Biochemist: The target is the EKC/KEOPS complex subunit CGI121 from Debaryomyces hansenii: MVYEELKLAQFPNCTVLIFLFTGVDTPVLKQVKEQLISGNKDYDFCFLNPQHIISLEHLYSSIHKAVLNHEFGNMRAKTLNTEIIFNLSPINNIMDALKRFGVDEACPNLITIKVLPTSECNEIAFKDLNDHLLKILSTNDSHNPRLNNEIIFDSLVDLKKLKKVYKLNDAKFSKDESDLQGELTRLAIGACQLRGC

The starting nanobody, numbered sequentially along its chain, is: EVQLVESGGGVVQPGGSLRLSCAASGFTFNYGRMYWYRQAAGIERELIASINNNDLTKYADSVKGRFTISRDNSENTMYLQMNSLRAEDTGLYYCVKKILVGRGDDGFELVWGQGTLVTVSS

In silico complex, binder last:
């Protein structure tokens, strides 16, 4: 059972769990989309395709902003899960963000996020949550690797698509530069922060 | 089971060129990072080039500008174009692929081919 735990110092009553699933079958992805549209509470997660996500820092920035907006009553989306998705996008349009960052039936890799009250967090609750996710995604532990910056950069992100989404095609980056992921991260976060200006 | 098969090694004169190929098969999750290593007699294996799923490349200083790593439209074949070969490039060249172990464990393993011999000699 593998997940990333994110604690937000400003919001100690809130705990974020982040899972990665690989090789998710197309029919399962179609069902996840349908169940999200129908409002099925068994699917109350943020589901992301990782193709436009450059790093953990990029993802954490969107989550932090979503929790902040939720706590201060400033969300643009109706749910925290959709607010996370919206905060990943450089475009001020929720439906476009859902299209680009939400479940993509052609993408077998899926990031899954659950935001919980810290008071509900214990080993039993995490085990139940993981077992539930394995069930609804029709998968197992061999397809649940830890999400980290190496797997994002080498395997999950599509840099051509990411550059198109964030309008970076004219930017010059050397293939041999050691800090490309960091450069793209700063530009992606910056684009999201400037969206509302 | 993951298998790596190298080809293209041989004997070449200094200043010459060779192209190595590596075919990879048998993996369930395609973690995209692939590598070329080489080993000369009496020396530790040296990482000389790598490439990921986005065609981002990295080279050791000893081969930069002379060697080019690439992959075809299929993610299953990798190449190493070696130009301006020198005597010190002589050695056994290994294709290496990073794979996910995937047993509830987020560890990665390197799978090694058998190697292909490159000899640069007058």
């Amino acid at each position: 059972m593998v997940y990333e735990e994110l604690k937000l110092a400003q919001f100690p009553n809130c705990t974020v769990l982040i899972f990665l699933f690989t090789g998710v079958d197309t029919p399962v992805l179609k069902q996840v989309k349908e169940q999200l549209i129908s409002g099925n509470k068994d699917y109350d997660f943020c589901f992301l395709n990782p193709q436009h996500i450059i790093s953990l820092e990029h993802l954490y920035s969107s989550i932090h902003k979503a929790v902040l907006n939720h706590e201060f009553g400033n969300m643009r989306a109706k749910t925290l899960n959709t607010e996370i998705i919206f905060n990943l996008s450089p475009i001020n349009n929720i439906m476009d963000a859902l299209k680009r960052f939400g479940v993509d039936e052609a993408c077998p890799n899926l990031i899954t996020i659950k935001v919980l009250p810290t008071s509900e967090c214990n080993e039993i609750a995490f085990k139940d949550l993981n077992d539930h996710l394995l069930k609804i995604l029709s998968t197992n532990d061999s397809h649940n690797p830890r999400l980290n910056n190496e797997i994002i950069f080498d395997s999950l992100v599509d840099l051509k698509k990411l550059k198109k989404v964030y309008k970076l095609n004219d930017a010059k980056f050397s293939k041999d530069e050691s800090d490309l992921q960091g450069e793209l991260t700063r530009l992606a976060i910056g684009a999201c922060q400037l969206r509302g200006c | 089971e993951v298998q790596l098969v190298e080809s293209g090694g041989g004997v070449v004169q200094p200043g010459g060129s060779l192209r190595l190929s590596c075919a990879a098969s048998g993996f369930t999750f395609n973690y995209g990072r692939m590598y070329w290593y080489r080993q000369a007699a009496g020396i530790e294996r040296e990482l000389i080039a790598s490439i990921n799923n986005n065609d981002l490349t990295k080279y050791a200083d000893s081969v930069k500008g002379r060697f080019t790593i690439s992959r075809d439209n299929s993610e299953n074949t990798m190449y190493l174009q070696m130009n301006s070969l020198r005597a010190e490039d002589t050695g056994l060249y290994y294709c290496v692929k990073k794979i996910l172990v995937g047993r509830g464990d987020d560890g990665f393993e390197l799978v090694w081919g058998q190697g292909t011999l490159v000899t640069v000699s007058s």

Structural biologist: The structures and binding changes we discuss are computational predictions, not experimental observations.

Biochemist: What do the binder mutations F29S, D105I and D106Q do?

Structural biologist: Phe29 grazes target Asn109, Asp105 grazes target Val2, and Asp106 has no stable partner. Predicted affinity is lower, so the starting design stays. Gln106 reaches target Arg146 and Asn148, but the binder shifts and its Arg33 stops packing against target Asp154, which may outweigh that gain.

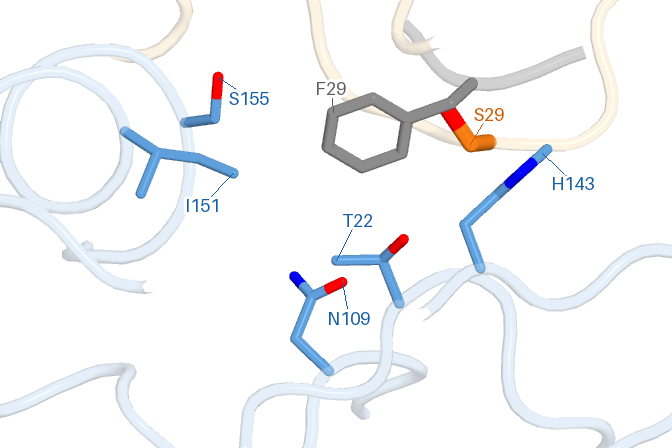
F29S near target Asn109 and His143, with the old side chain gray, the new orange and target residues blue. Throughout, dashed lines are the polar contacts of just the one model drawn; the text goes by what most predictions agree on, which may be fewer bonds.

Biochemist: And L100I, G104A and D106N?

Structural biologist: Leu100 rests on target Pro145, Gly104 brushes target Val2, and Asp106 is unengaged. This mutant comes out ahead in the prediction and becomes the running best. Ile100 contacts both target Pro145 and Ile151, while Ala104 and Asn106 make no lasting contact. Isoleucine's branching may suit this hydrophobic patch, though its contribution isn't isolated.

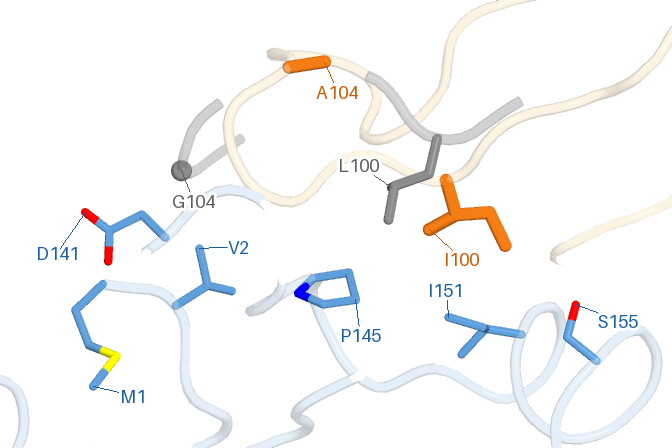
L100I and G104A, with target Val2, Pro145 and Ile151.

Biochemist: What about F29Y, R33N and T57Y?

Structural biologist: Phe29 lies against target Gly23, Arg33 forms salt bridges with target Asp154 and Glu177, and Thr57 skims that glutamate. The predicted effect is negative. The tyrosines add contacts with target Pro108 and Lys175, and Asn33 hydrogen-bonds to target Asp154, but losing a positive charge between two acids probably costs more.

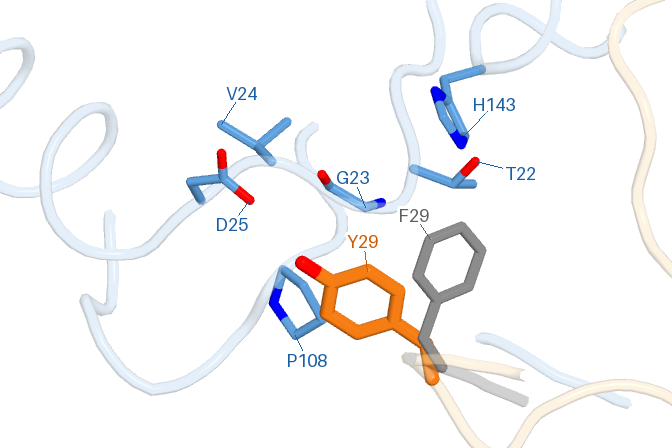
F29Y beside target Gly23 and Pro108.

Biochemist: Suppose R33N comes with F29I and N52H?

Structural biologist: Besides those Phe29 and Arg33 contacts, this involves Asn52, which hydrogen-bonds to target Asp154. Predicted affinity is far lower than the running best's, and the binder can't be placed reliably. Changing two partners of that aspartate may undo an anchor.

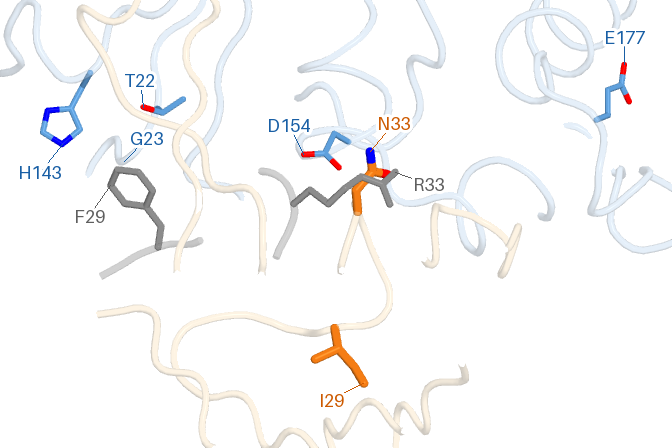
R33N and F29I, with target Gly23, Asp154 and Glu177.

Biochemist: How do F29T, T57L and V101M fare?

Structural biologist: Phe29 covers target Gly23, while Thr57 only brushes target Glu177, and Val101 target Ser142 and Pro145. The mutant comes out behind in the prediction. Leu57 and Met101 remain peripheral, and Thr29 hardly reaches the glycine, so the missing ring may matter.

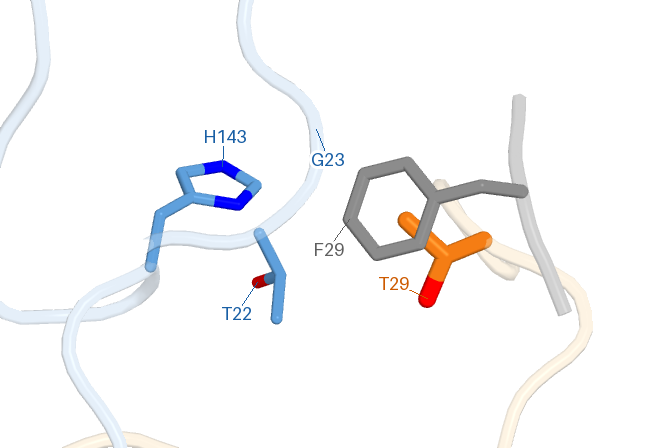
F29T near target Thr22, Gly23 and His143.

Biochemist: And N54M, L56D and K58Y?

Structural biologist: Asn54 hydrogen-bonds to the target backbone at Phe153, Val157 and Leu159. Leu56 nestles among target Phe153, Leu159, Glu177 and Leu180, and Lys58 leans on that glutamate. The set is predicted to be very harmful, with no dependable binding geometry. Methionine cannot replace the amide's bonds, and aspartate probably suits a greasy patch beside an acid poorly.

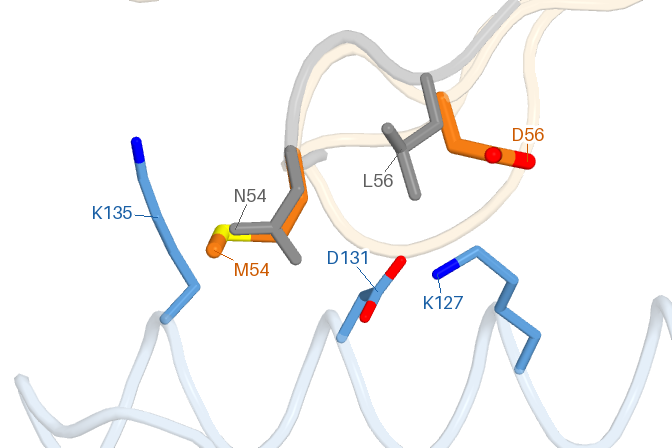
N54M and L56D, with the old binder overlaid on the new pose and target Lys127, Asp131 and Lys135.

Biochemist: What happens with R33H, N52Y and V101T?

Structural biologist: Arg33 and Asn52 hold target Asp154, while Val101 skims target Ser142 and Pro145. The predicted effect is strongly negative. The binder shifts, His33 hydrogen-bonds to the aspartate without either salt bridge, Tyr52 finds no stable partner, and Thr101 stays marginal. Weakening the network around that aspartate is the likely cause.

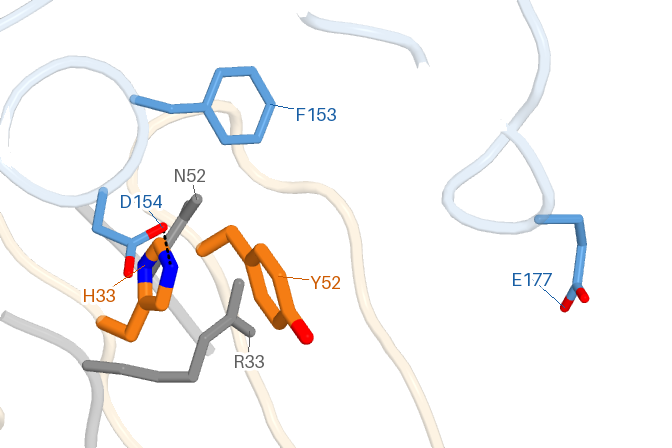
R33H and N52Y, with target Phe153, Asp154 and Glu177.

Biochemist: What of N53Q, N54I and I100F?

Structural biologist: Asn53 pairs backbones with target Asp154, Asn54 bonds to the neighboring target backbone, and Ile100 covers target Pro145 and Ile151. This mutant comes out far behind in the prediction. No trustworthy arrangement emerges, so lost amide bonds at 54 and crowding by the larger side chains are only possibilities.

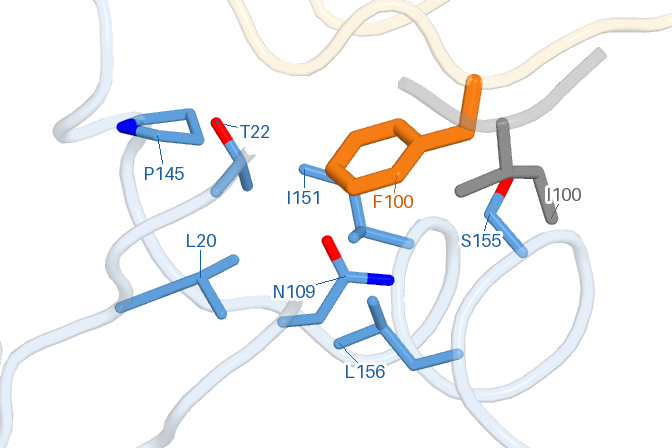
I100F, with the old binder overlaid on the new pose and target Pro145 and Ile151.

Biochemist: And F29L, N53R and G102Y?

Structural biologist: Phe29 meets target Gly23, Asn53 fits against target Asp154 and Ser155, and Gly102 lightly touches the target loop around Ser142. Predicted affinity is much lower. Leu29 loses its contact, yet Arg53 gains a salt bridge to target Asp158, and Tyr102 packs against target Val2, Asp141 and Ser142. The contacts don't explain so large a drop.

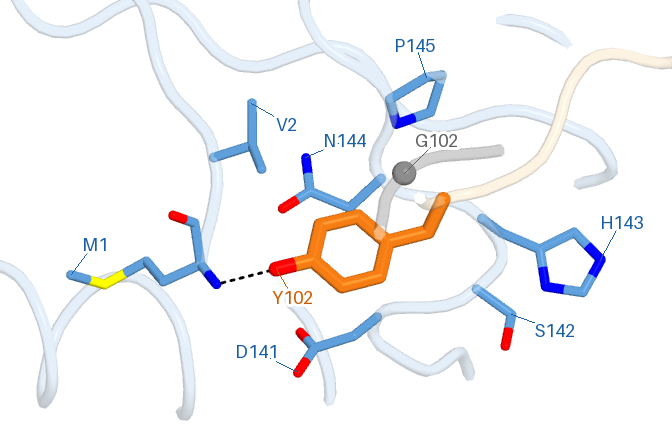
G102Y among target Met1, Val2, Asp141 and Ser142.

Biochemist: What does N53T do alone?

Structural biologist: Asn53 sits against target Asp154 and Ser155, and replacing it is predicted to be harmful. Thr53 keeps the backbone bond to the aspartate and adds another hydrogen bond, but no longer packs against the serine. Asparagine's shape may fit better.

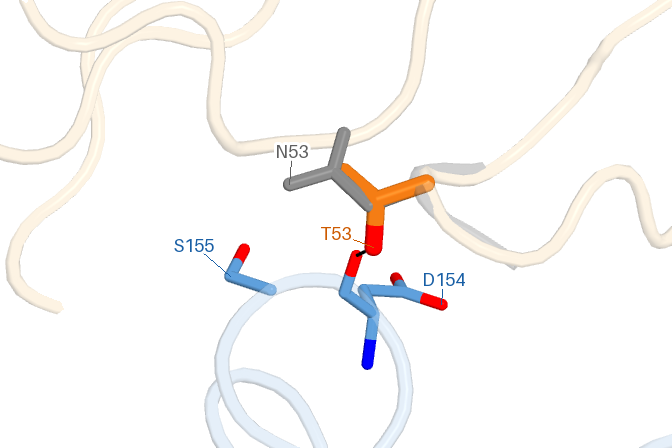
N53T beside target Asp154 and Ser155.

Biochemist: And F29Y alone?

Structural biologist: Phe29 rests on target Gly23. The mutation is predicted to be harmless but offers no gain, so it isn't kept. Tyr29 retains that contact, reaches target Pro108 and hydrogen-bonds to target Asp25, perhaps merely replacing a bond to water. This suggests the earlier loss with F29Y came from R33N, T57Y or both.

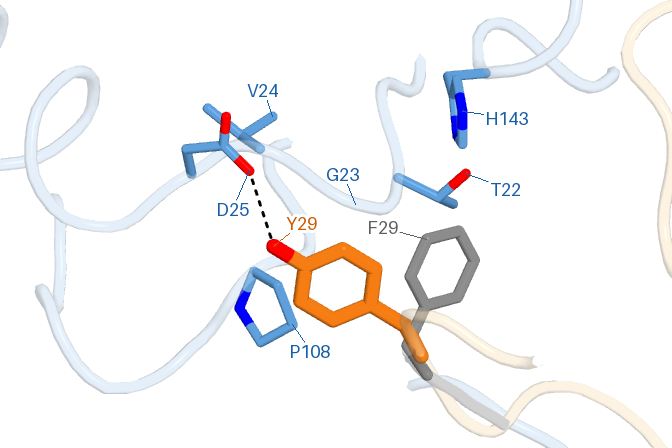
F29Y with target Gly23, Asp25 and Pro108.

Biochemist: How about N53H, T57K and K98Y?

Structural biologist: Asn53 contacts target Asp154 and Ser155, Thr57 grazes target Glu177, and Lys98 forms a salt bridge with target Glu150. The predicted effect is strongly negative, and the binder's placement is uncertain. Removing that charge pair while disturbing position 53 could account for it.

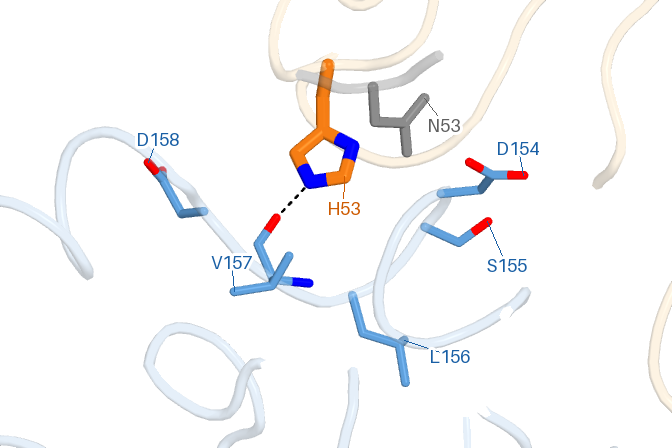
N53H near target Asp154, Ser155 and Asp158.

Biochemist: What does F108L change?

Structural biologist: Phe108 has no persistent target contact in the running best. Predicted affinity is about the same, and phenylalanine stays. Leu108 only brushes target Glu150, so this position seems to contribute little here.

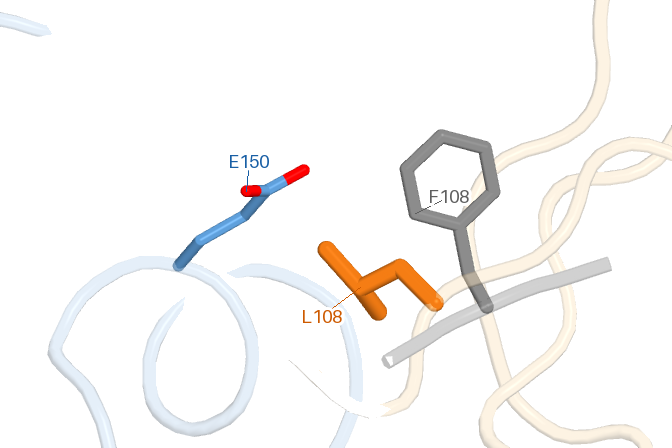
F108L beside target Glu150.

Biochemist: And Y31N, G32T and R103S?

Structural biologist: Tyr31 lies on target Thr22, Gly32's backbone bonds to target Ser155, and Arg103 grazes target Asp141. The mutant comes out far behind in the prediction, without a credible docking position. Position 32 may lack room for a side chain, though the effects can't be separated.

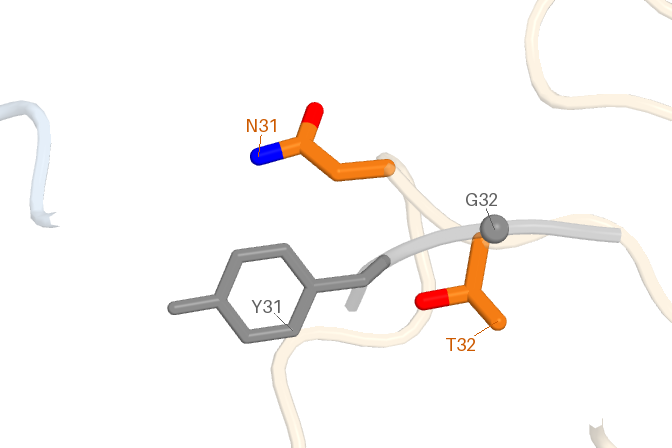
Y31N and G32T, with the old binder overlaid on the new pose.

Biochemist: What about Y31K, G32V and K58A?

Structural biologist: Tyr31, Gly32 and Lys58 contact target Thr22, Ser155 and Glu177, respectively. Predicted affinity is again far lower, with no reliable placement. Both mutants put a branched residue at 32, suggesting that glycine's size or backbone flexibility matters.

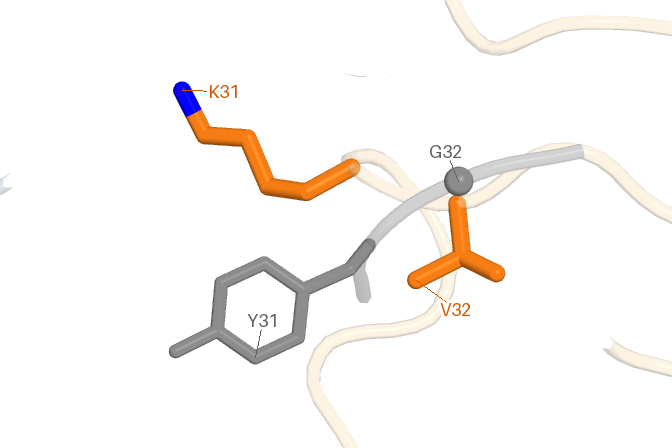
Y31K and G32V, with the old binder overlaid on the new pose.

Biochemist: And F29Y, N30G and Y31N?

Structural biologist: Phe29 and Tyr31 rest on target Gly23 and Thr22, while Asn30 has no regular partner. The predicted effect is positive, making this the running best. Tyr29 now lies against target His143, and Asn31's backbone bonds to target Ser155. Gly30 makes no lasting contact but may let the loop rearrange. F29Y alone is neutral, so the gain probably needs at least one of its companions.

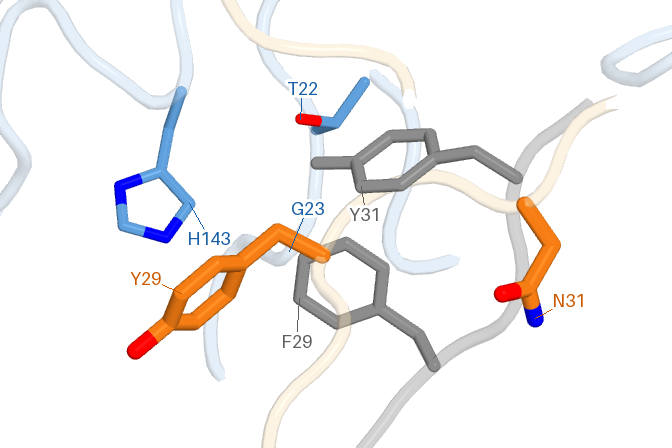
F29Y and Y31N, with the old binder overlaid on the new pose and target Thr22, Gly23 and His143.

Biochemist: How do Y29F, I99V and G107S fare?

Structural biologist: Tyr29 contacts target His143, Ile99 has no stable target partner, and Gly107 skims target Pro145. The combination is predicted to be very harmful. None of the new residues holds the target, and binder Ile100 loses target Pro145 and Ile151. The changes at 99 and 107 may reshape its loop, CDR3, although the missing hydroxyl could also matter.

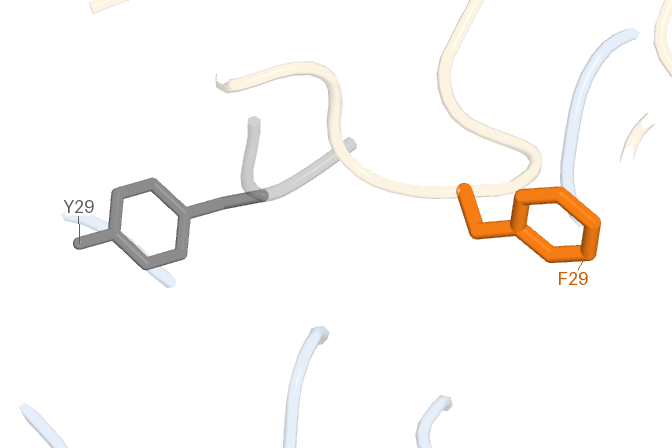
A close-up of binder mutation Y29F.

Biochemist: What does R103T do?

Structural biologist: Arg103 only brushes target Asp141 and Ser142. Predicted affinity is higher, and this becomes the running best. Thr103 packs against the aspartate. A compact side chain probably settles here more easily than a flexible arginine that forms no steady salt bridge.

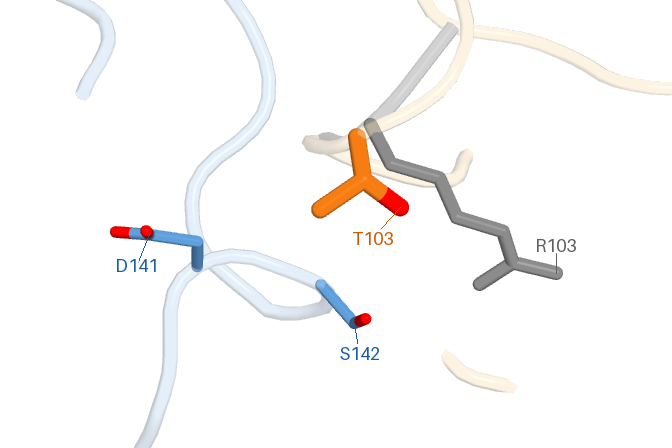
R103T beside target Asp141 and Ser142.

Biochemist: And L56F?

Structural biologist: Leu56 sits against target Phe153, Leu159 and Glu177. The mutant comes out slightly behind in the prediction, so leucine stays. Phe56 keeps those contacts and adds target Leu180, but binder Arg33 and Lys58 lose packing against target Asp154 and Glu177. The ring may nudge its neighbors aside.

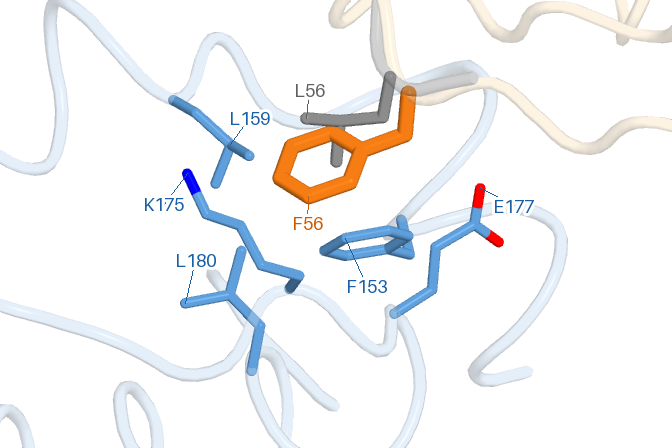
L56F among target Phe153, Leu159, Glu177 and Leu180.

Biochemist: Which design is best overall?

Structural biologist: The one carrying F29Y, N30G, Y31N, L100I, R103T, G104A and D106N. Its predicted affinity is far higher than the starting design's, and its interface is confidently modelled: EVQLVESGGGVVQPGGSLRLSCAASGFTYGNGRMYWYRQAAGIERELIASINNNDLTKYADSVKGRFTISRDNSENTMYLQMNSLRAEDTGLYYCVKKIIVGTADNGFELVWGQGTLVTVSS

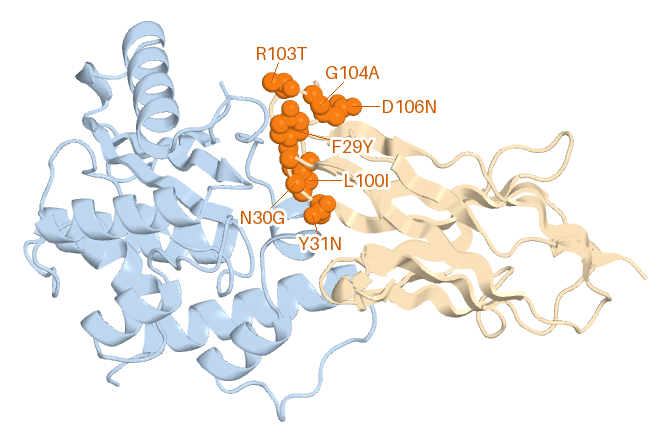
The final complex, with the target pale blue, the binder pale orange and mutated side chains as orange spheres.

Biochemist: So what does this target want from a binder?

Structural biologist: The predictions favor a polar network around target Asp154, built from binder Arg33, Asn52 and Asn53, with Asn54's amide bonding to the backbone of target Val157 and Leu159. They favor positive charges facing the acids, with Arg33 also reaching target Glu177 and Lys98 pairing with target Glu150. Medium-sized aliphatic residues appear to suit the hydrophobic patches: Leu56 against target Phe153 and Leu159, and Ile100 against target Pro145 and Ile151. Along the target's Asp141 to His143 loop, the favored design uses compact Thr103, the backbone of Gly102 and the ring of Tyr29.

The predictions argue against removing those positive charges, replacing the asparagines at 52 to 54, putting an acid at 56 or adding a branched side chain at Gly32, though most of that evidence comes from combined mutations. Extra peripheral contacts don't appear to compensate for disturbing this core.